Minibinder design against a crotonase/enoyl-CoA hydratase family protein

The most distinctive residue of this site is a helical lysine with glutamates and an aspartate from the binder gathered around it. It belongs to a crotonase/enoyl-CoA hydratase family protein from Gammaproteobacteria, possibly a single domain, and the binder is a helical 65-residue miniprotein.

Target: MTYSLENSIAILRFDDGKANAVSHAFIDQMMDGLDKAEQEAGAVVVLGREGMFSAGFDLKEIQKGPEAAASLVGRGAAMMHRMFSYPMPLVAGSTGHAIAAGAFMLLASDTRVGASGDFRIGLNETAISMVLPVFGFELARTRLSKRHQTAAVIQAQLFPPEEARDAGFLDHVVDADKVEATCIEAATTLAELPTQVYGAQKRKLRENPLARMAADLN

Starting binder: MKKYTEEEAYEAYDELAEKYDNGEPLTEEEEDTLEDIFYEAVIVFGPTELAPEILKLLKAIFSQR

Computed backbone of the complex, before any changes:
Amino acid sequence: MTYSLENSIAILRFDDGKANAVSHAFIDQMMDGLDKAEQEAGAVVVLGREGMFSAGFDLKEIQKGPEAAASLVGRGAAMMHRMFSYPMPLVAGSTGHAIAAGAFMLLASDTRVGASGDFRIGLNETAISMVLPVFGFELARTRLSKRHQTAAVIQAQLFPPEEARDAGFLDHVVDADKVEATCIEAATTLAELPTQVYGAQKRKLRENPLARMAADLN
Amino acid sequence: MKKYTEEEAYEAYDELAEKYDNGEPLTEEEEDTLEDIFYEAVIVFGPTELAPEILKLLKAIFSQR
């Protein structure tokens, strides 16, 4: 991850050259970046790499066994709670595919800008014999349109970018080379809102799903 | 991340599964290949048996570590 601050906008850029898997290291970098940005920025932009936002949890870690999987997913749940409750504007630039935990990060963000192209966004857990974690159901139930929830959650449908916007994973779809600039423009506009009131409205609007997510963190 | 056709992904899976079944440890690059074809199977190929089979193999490999 790289961290930059320009005009009070913090940019957290994830590029591992592969799937941007949500590993323990990914979670550490996100949480440290969000903590740093809270002290010095007015809004946050999270970006992936060309062609990939994130393909989900670190498969090698998950497959070590139930304890390793529970540890990683539990830290992932804390990260999603931190994102969903973030006290200032959180803008995600979905630079490509966003699958499973990748899609959950979109659902946990405030404004989501996706790259047009041959990409897929969604929740594949049913197709790989997994049930969503508690934070996954809370995010999906809160952020997805009711019309799309059966297809997205129960049926594991992956959406191209325009349909992902209709479903509630994205707010805007733009040319891939315009994603970052569009995110910075949105973040800059949102940072003009009074930060304490922005955070208070977010916490009040999201108080019930946040409480259920927090109860699962133990 | 390398793109695979469905046929290429099944061939790669079969080769790596056979290597594992013969008792040969996979290299880090070969483990990365299993992850890559898993993501292709999930993202591009649609509903197939390949993604669950890759997960079973990854579980066999990593549960011993």

Every structure and outcome here reflects a model's view of the interface, and none comes from an experiment.

That lysine is the target's K60. At the start, the binder's D32 and E35 form salt bridges with it and with K18. Further along binder helix 2, F38, Y39, V42 and I43 lie against a largely nonpolar surface, while helix 3 reaches the target's I128 and the stretch from L59 to K64. Each design is compared with its parent, the best design so far.

The binder bearing E31→S is predicted to stick to the target worse than the parent. E31, on helix 2, only grazes the target's K60, yet with serine the model cannot place the binder confidently. A long acidic side chain near that lysine may contribute more than its light contact suggests.

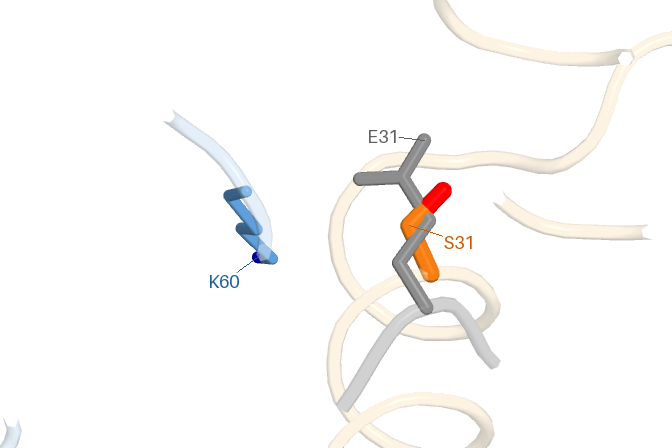
E31→S beside the target's K60, with the old side chain in gray, the new one in orange and target residues in blue. In every panel, a dashed line is a polar contact in that particular model; the text counts only contacts that most of the models share.

Summed up briefly, the prediction for E31→N/S63→Y is far worse, and the binding mode becomes uncertain. Asparagine also removes the charge near the target's K60. Tyrosine adds bulk to helix 3 where the binder's S63 made a backbone hydrogen bond with the target's Q63. Either mutation could be responsible.

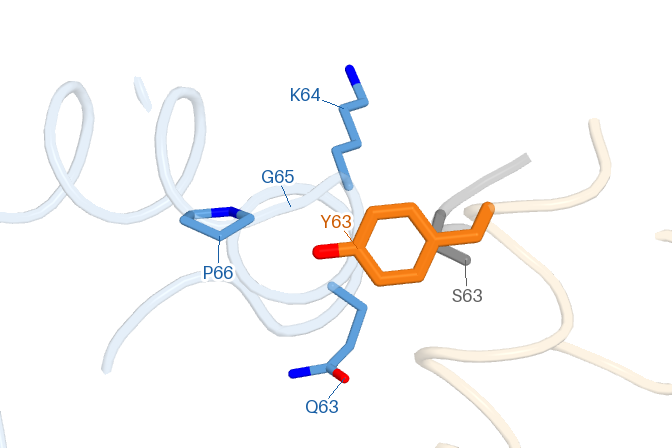
S63→Y with the target's Q63, K64, G65 and P66.

Introduced into the binder, F38→Y/P52→M improves predicted affinity, and this design becomes the parent. Y38 keeps phenylalanine's contact with the target's L59 but gives up I128. The binder's new M52, on helix 3, takes up I128, whereas proline only brushed A127. The binder's P47 also settles against A127. Flexible, nonpolar methionine plausibly suits this patch, though neither mutation is tested alone.

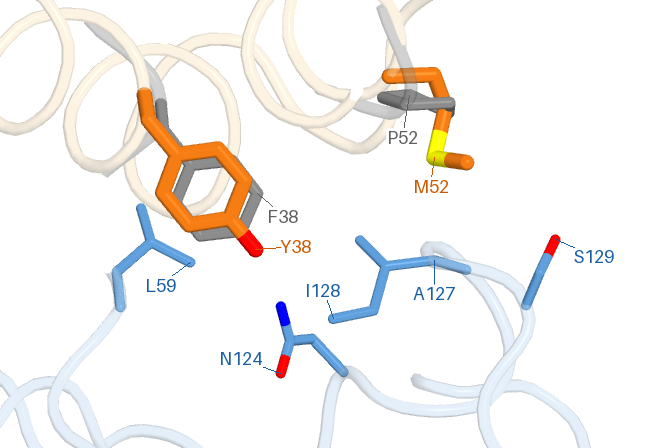
F38→Y/P52→M with the target's L59, N124, A127, I128 and S129.

With I43→D/L58→Y, the binder is expected to hold on far worse than the parent, and no reliable pose emerges. I43 had rested on the target's H97, I99 and R120, and L58 on L59 and Q63. Burying a charge beside I99 may be costly even with an arginine nearby, and tyrosine may crowd the leucine's space.

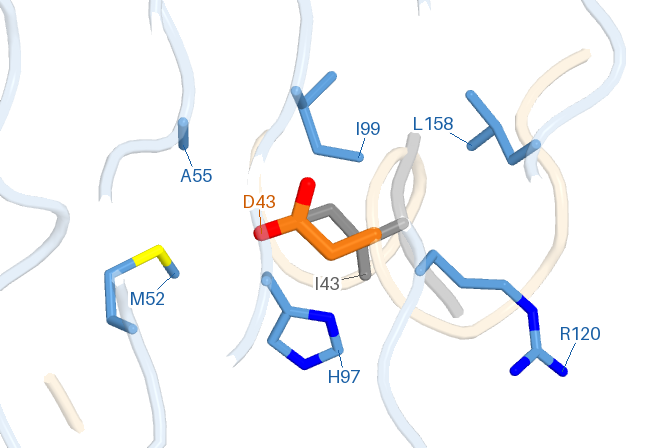
I43→D with the target's M52, A55, H97, I99, R120 and L158.

In a word, the prediction for E28→D/D36→W is neutral, so the parent stays. Position 28 still just reaches the target's K60. D36 had no stable partner, while tryptophan lies against the target's A19 and M52. The binder's E35 gains contact with L59 but loses its salt bridges to K18 and K60, and its M1 loses a backbone hydrogen bond to G17. The gains and losses may cancel.

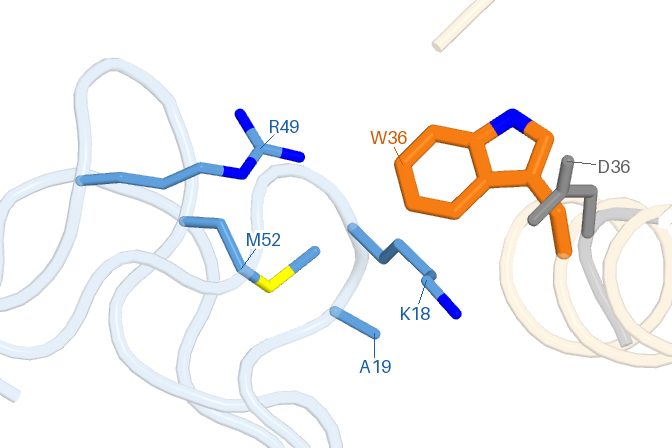
D36→W with the target's K18, A19, R49 and M52.

Y39→S compromises predicted affinity. The tyrosine on helix 2 covers the target's A19 and A55, whereas serine scarcely reaches A19. Such small target residues probably need a large partner to fill the space above them.

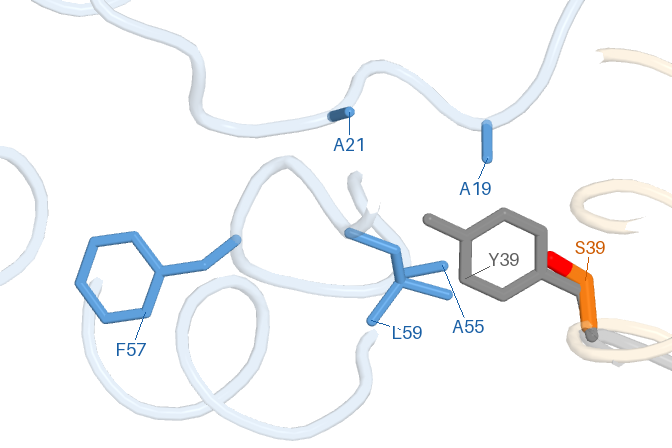
Y39→S with the target's A19, A21, A55, F57 and L59.

The binder bearing K59→H is predicted to stick better than the parent and replaces it. The lysine on helix 3 made only glancing contact with the target's Q63. Histidine lies against that residue and hydrogen bonds to its backbone, probably because a compact ring holds its polar group more steadily than a long, mobile chain.

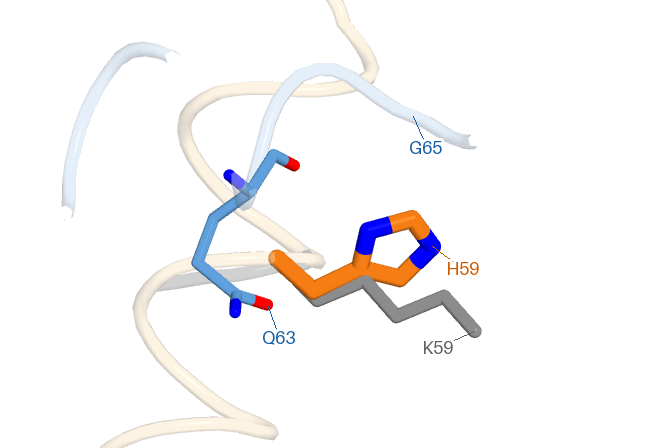
K59→H with the target's Q63 and G65.

The computed verdict on I43→W is worse. Tryptophan keeps the target's H97 and I99 and spreads onto its M52 and A55, but leaves R120. The binder's V42 also gains contact with N124. Despite the wider footprint, the ring seems to fit this recess less well than isoleucine.

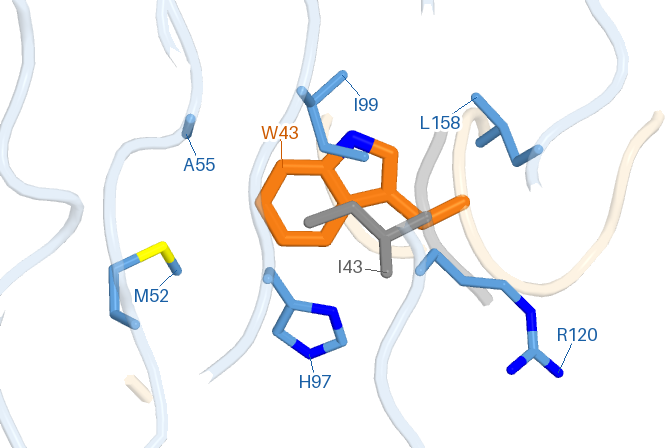
I43→W with the target's M52, A55, H97, I99, R120 and L158.

Introducing I43→L conserves predicted affinity, and the parent keeps isoleucine. Leucine holds the target's H97 and I99 while letting go of R120. This suggests that aliphatic bulk of the right size matters more than touching the arginine.

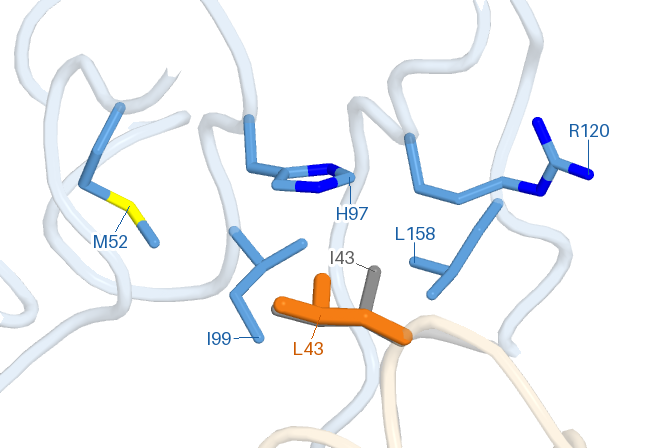
I43→L with the target's M52, H97, I99, R120 and L158.

A binder carrying P47→F is expected to bind about as well as the parent, which is retained. The loop proline sat against the target's A127, and phenylalanine finds no lasting partner. The binder's V42 picks up N124, perhaps offsetting the loss.

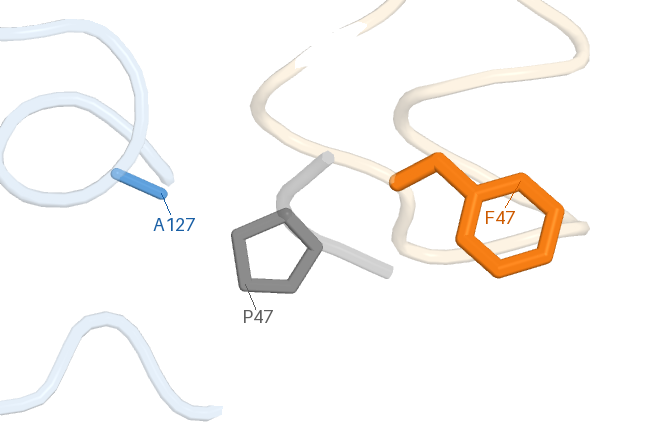
P47→F with the target's A127.

For K56→E/F62→M, the one-word prediction is better, and both mutations carry forward. Position 56 has no consistent target contact before or after, while M62 covers the target's K60, Q63 and K64 as phenylalanine did. The binder's E31 now packs against K60, and E35 loses its salt bridge there. Methionine may mould better to these long side chains, or the added negative charge may suit a lysine-rich site.

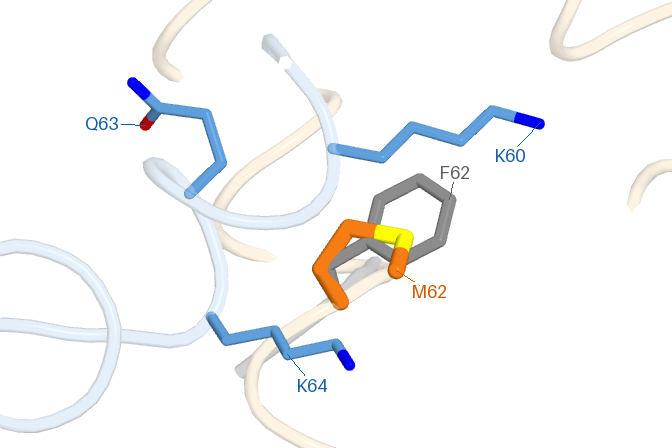
F62→M with the target's K60, Q63 and K64.

Placed in the binder's loop, P47→D improves predicted affinity and gives a new parent. In this background neither proline nor aspartate keeps steady contact with the target, so the contacts do not explain the gain.

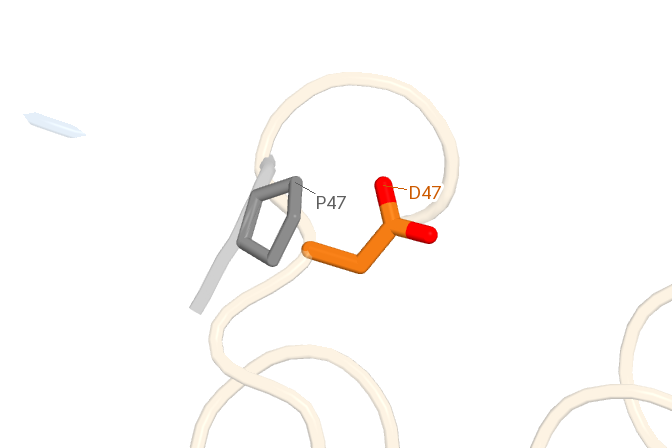
P47→D, with no target residue close enough to be drawn.

The binder bearing T48→Y is modelled as sticking about as well as the parent, and threonine stays. At the start of helix 3, threonine skims the target's A127, while tyrosine lies across A127 and I128. The extra coverage brings no evident benefit.

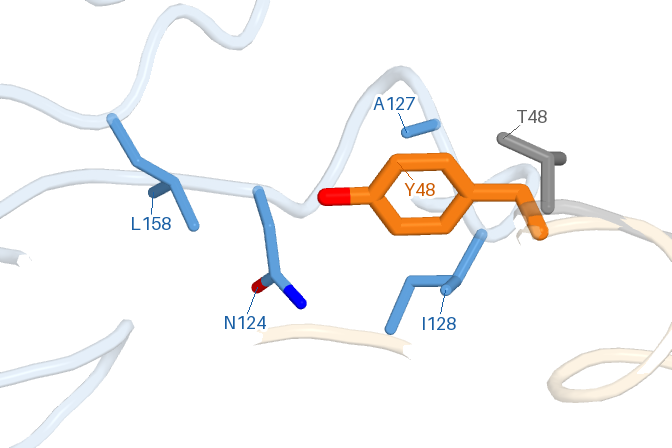
T48→Y with the target's N124, A127, I128 and L158.

In short, T48→V/M62→E is predicted to be worse. Valine makes firmer contact with the target's A127, and E62 retains methionine's neighbours K60, Q63 and K64. The binder's E35 even regains its K60 salt bridge and is no longer close to the like-charged D58. Position 62 may prefer nonpolar packing along the lysine stems, but valine's part cannot be separated out.

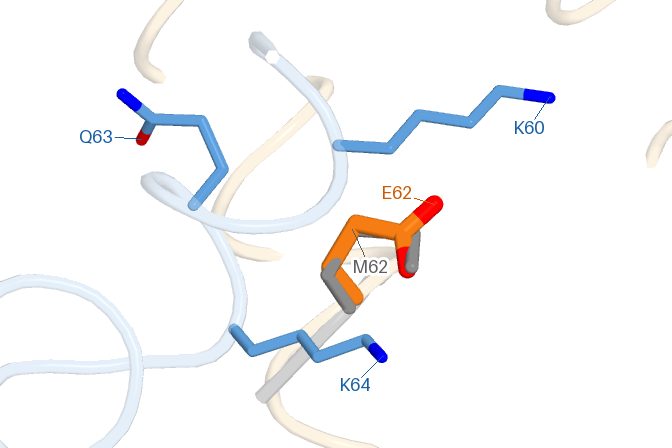
M62→E with the target's K60, Q63 and K64.

Introduced together, I43→V/A51→G cause a large drop in predicted affinity. Valine still meets the target's H97, I99 and R120, but glycine loses alanine's slight touch on I128. The binder's M1 also leaves the target's M52, and V42 leaves N124. Valine may underfill the recess, glycine may loosen helix 3, or both.

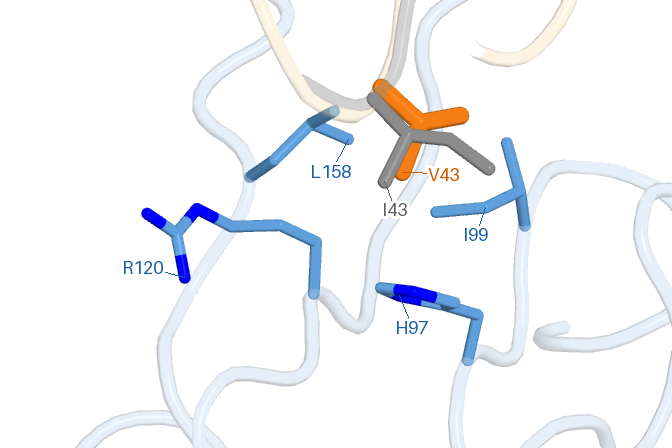
I43→V with the target's H97, I99, R120 and L158.

The binder bearing Y39→L/R65→Q is expected to stick about as well as the parent, which stands. Leucine keeps the target's A55 but not A19, and the binder's M1 loses the target's M52. The terminal position 65 has no regular partner either way. Set beside the serine result, this suggests that position 39 needs nonpolar bulk but not necessarily a ring.

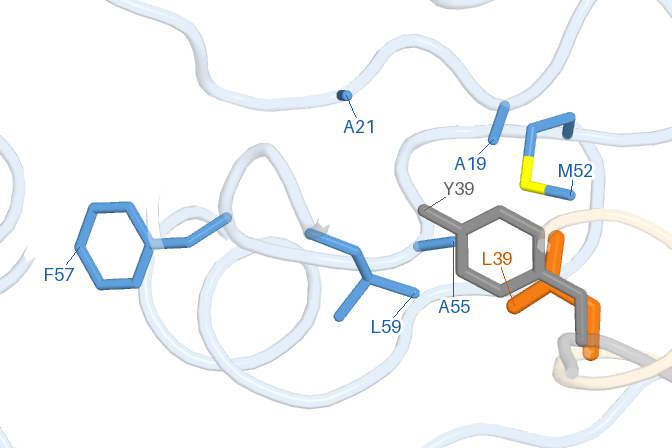
Y39→L with the target's A19, A21, M52, A55, F57 and L59.

The best design overall carries F38→Y/P47→D/P52→M/K56→E/K59→H/F62→M. It is predicted to bind far better than the start, with a confidently modelled interface.

Final binder: MKKYTEEEAYEAYDELAEKYDNGEPLTEEEEDTLEDIYYEAVIVFGDTELAMEILELLHAIMSQR

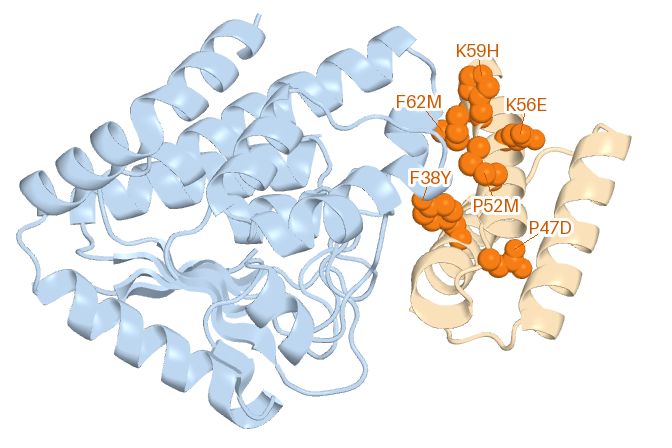
The final complex, with the target in pale blue, the binder in pale orange and side chains that differ from the start as orange spheres.

The predictions favor a binder that places acids by the target's lysines and well-fitted nonpolar side chains alongside. In the best design, the binder's E31 forms a salt bridge with K60, and D32 with K18 and K60. Position 43 favors isoleucine or leucine against the target's H97 and I99, and position 39 a large hydrophobe over A55. The binder's Y38, M52, L55 and L58 between them cover the target's L59 and I128. Histidine suits position 59, where it reaches the backbone of the target's Q63, and methionine at 62 sits along K60 and K64. Aspartate at 47 is favored without a direct contact.

The predictions argue against serine at binder positions 31 or 39 and tryptophan at 43. Aspartate or valine at 43, asparagine at 31, valine at 48, glycine at 51, tyrosine at 58 or 63 and glutamate at 62 also call for caution, though each appears only in a paired change. Adding aromatic bulk at 36, 47 or 48 shows no predicted gain in these designs.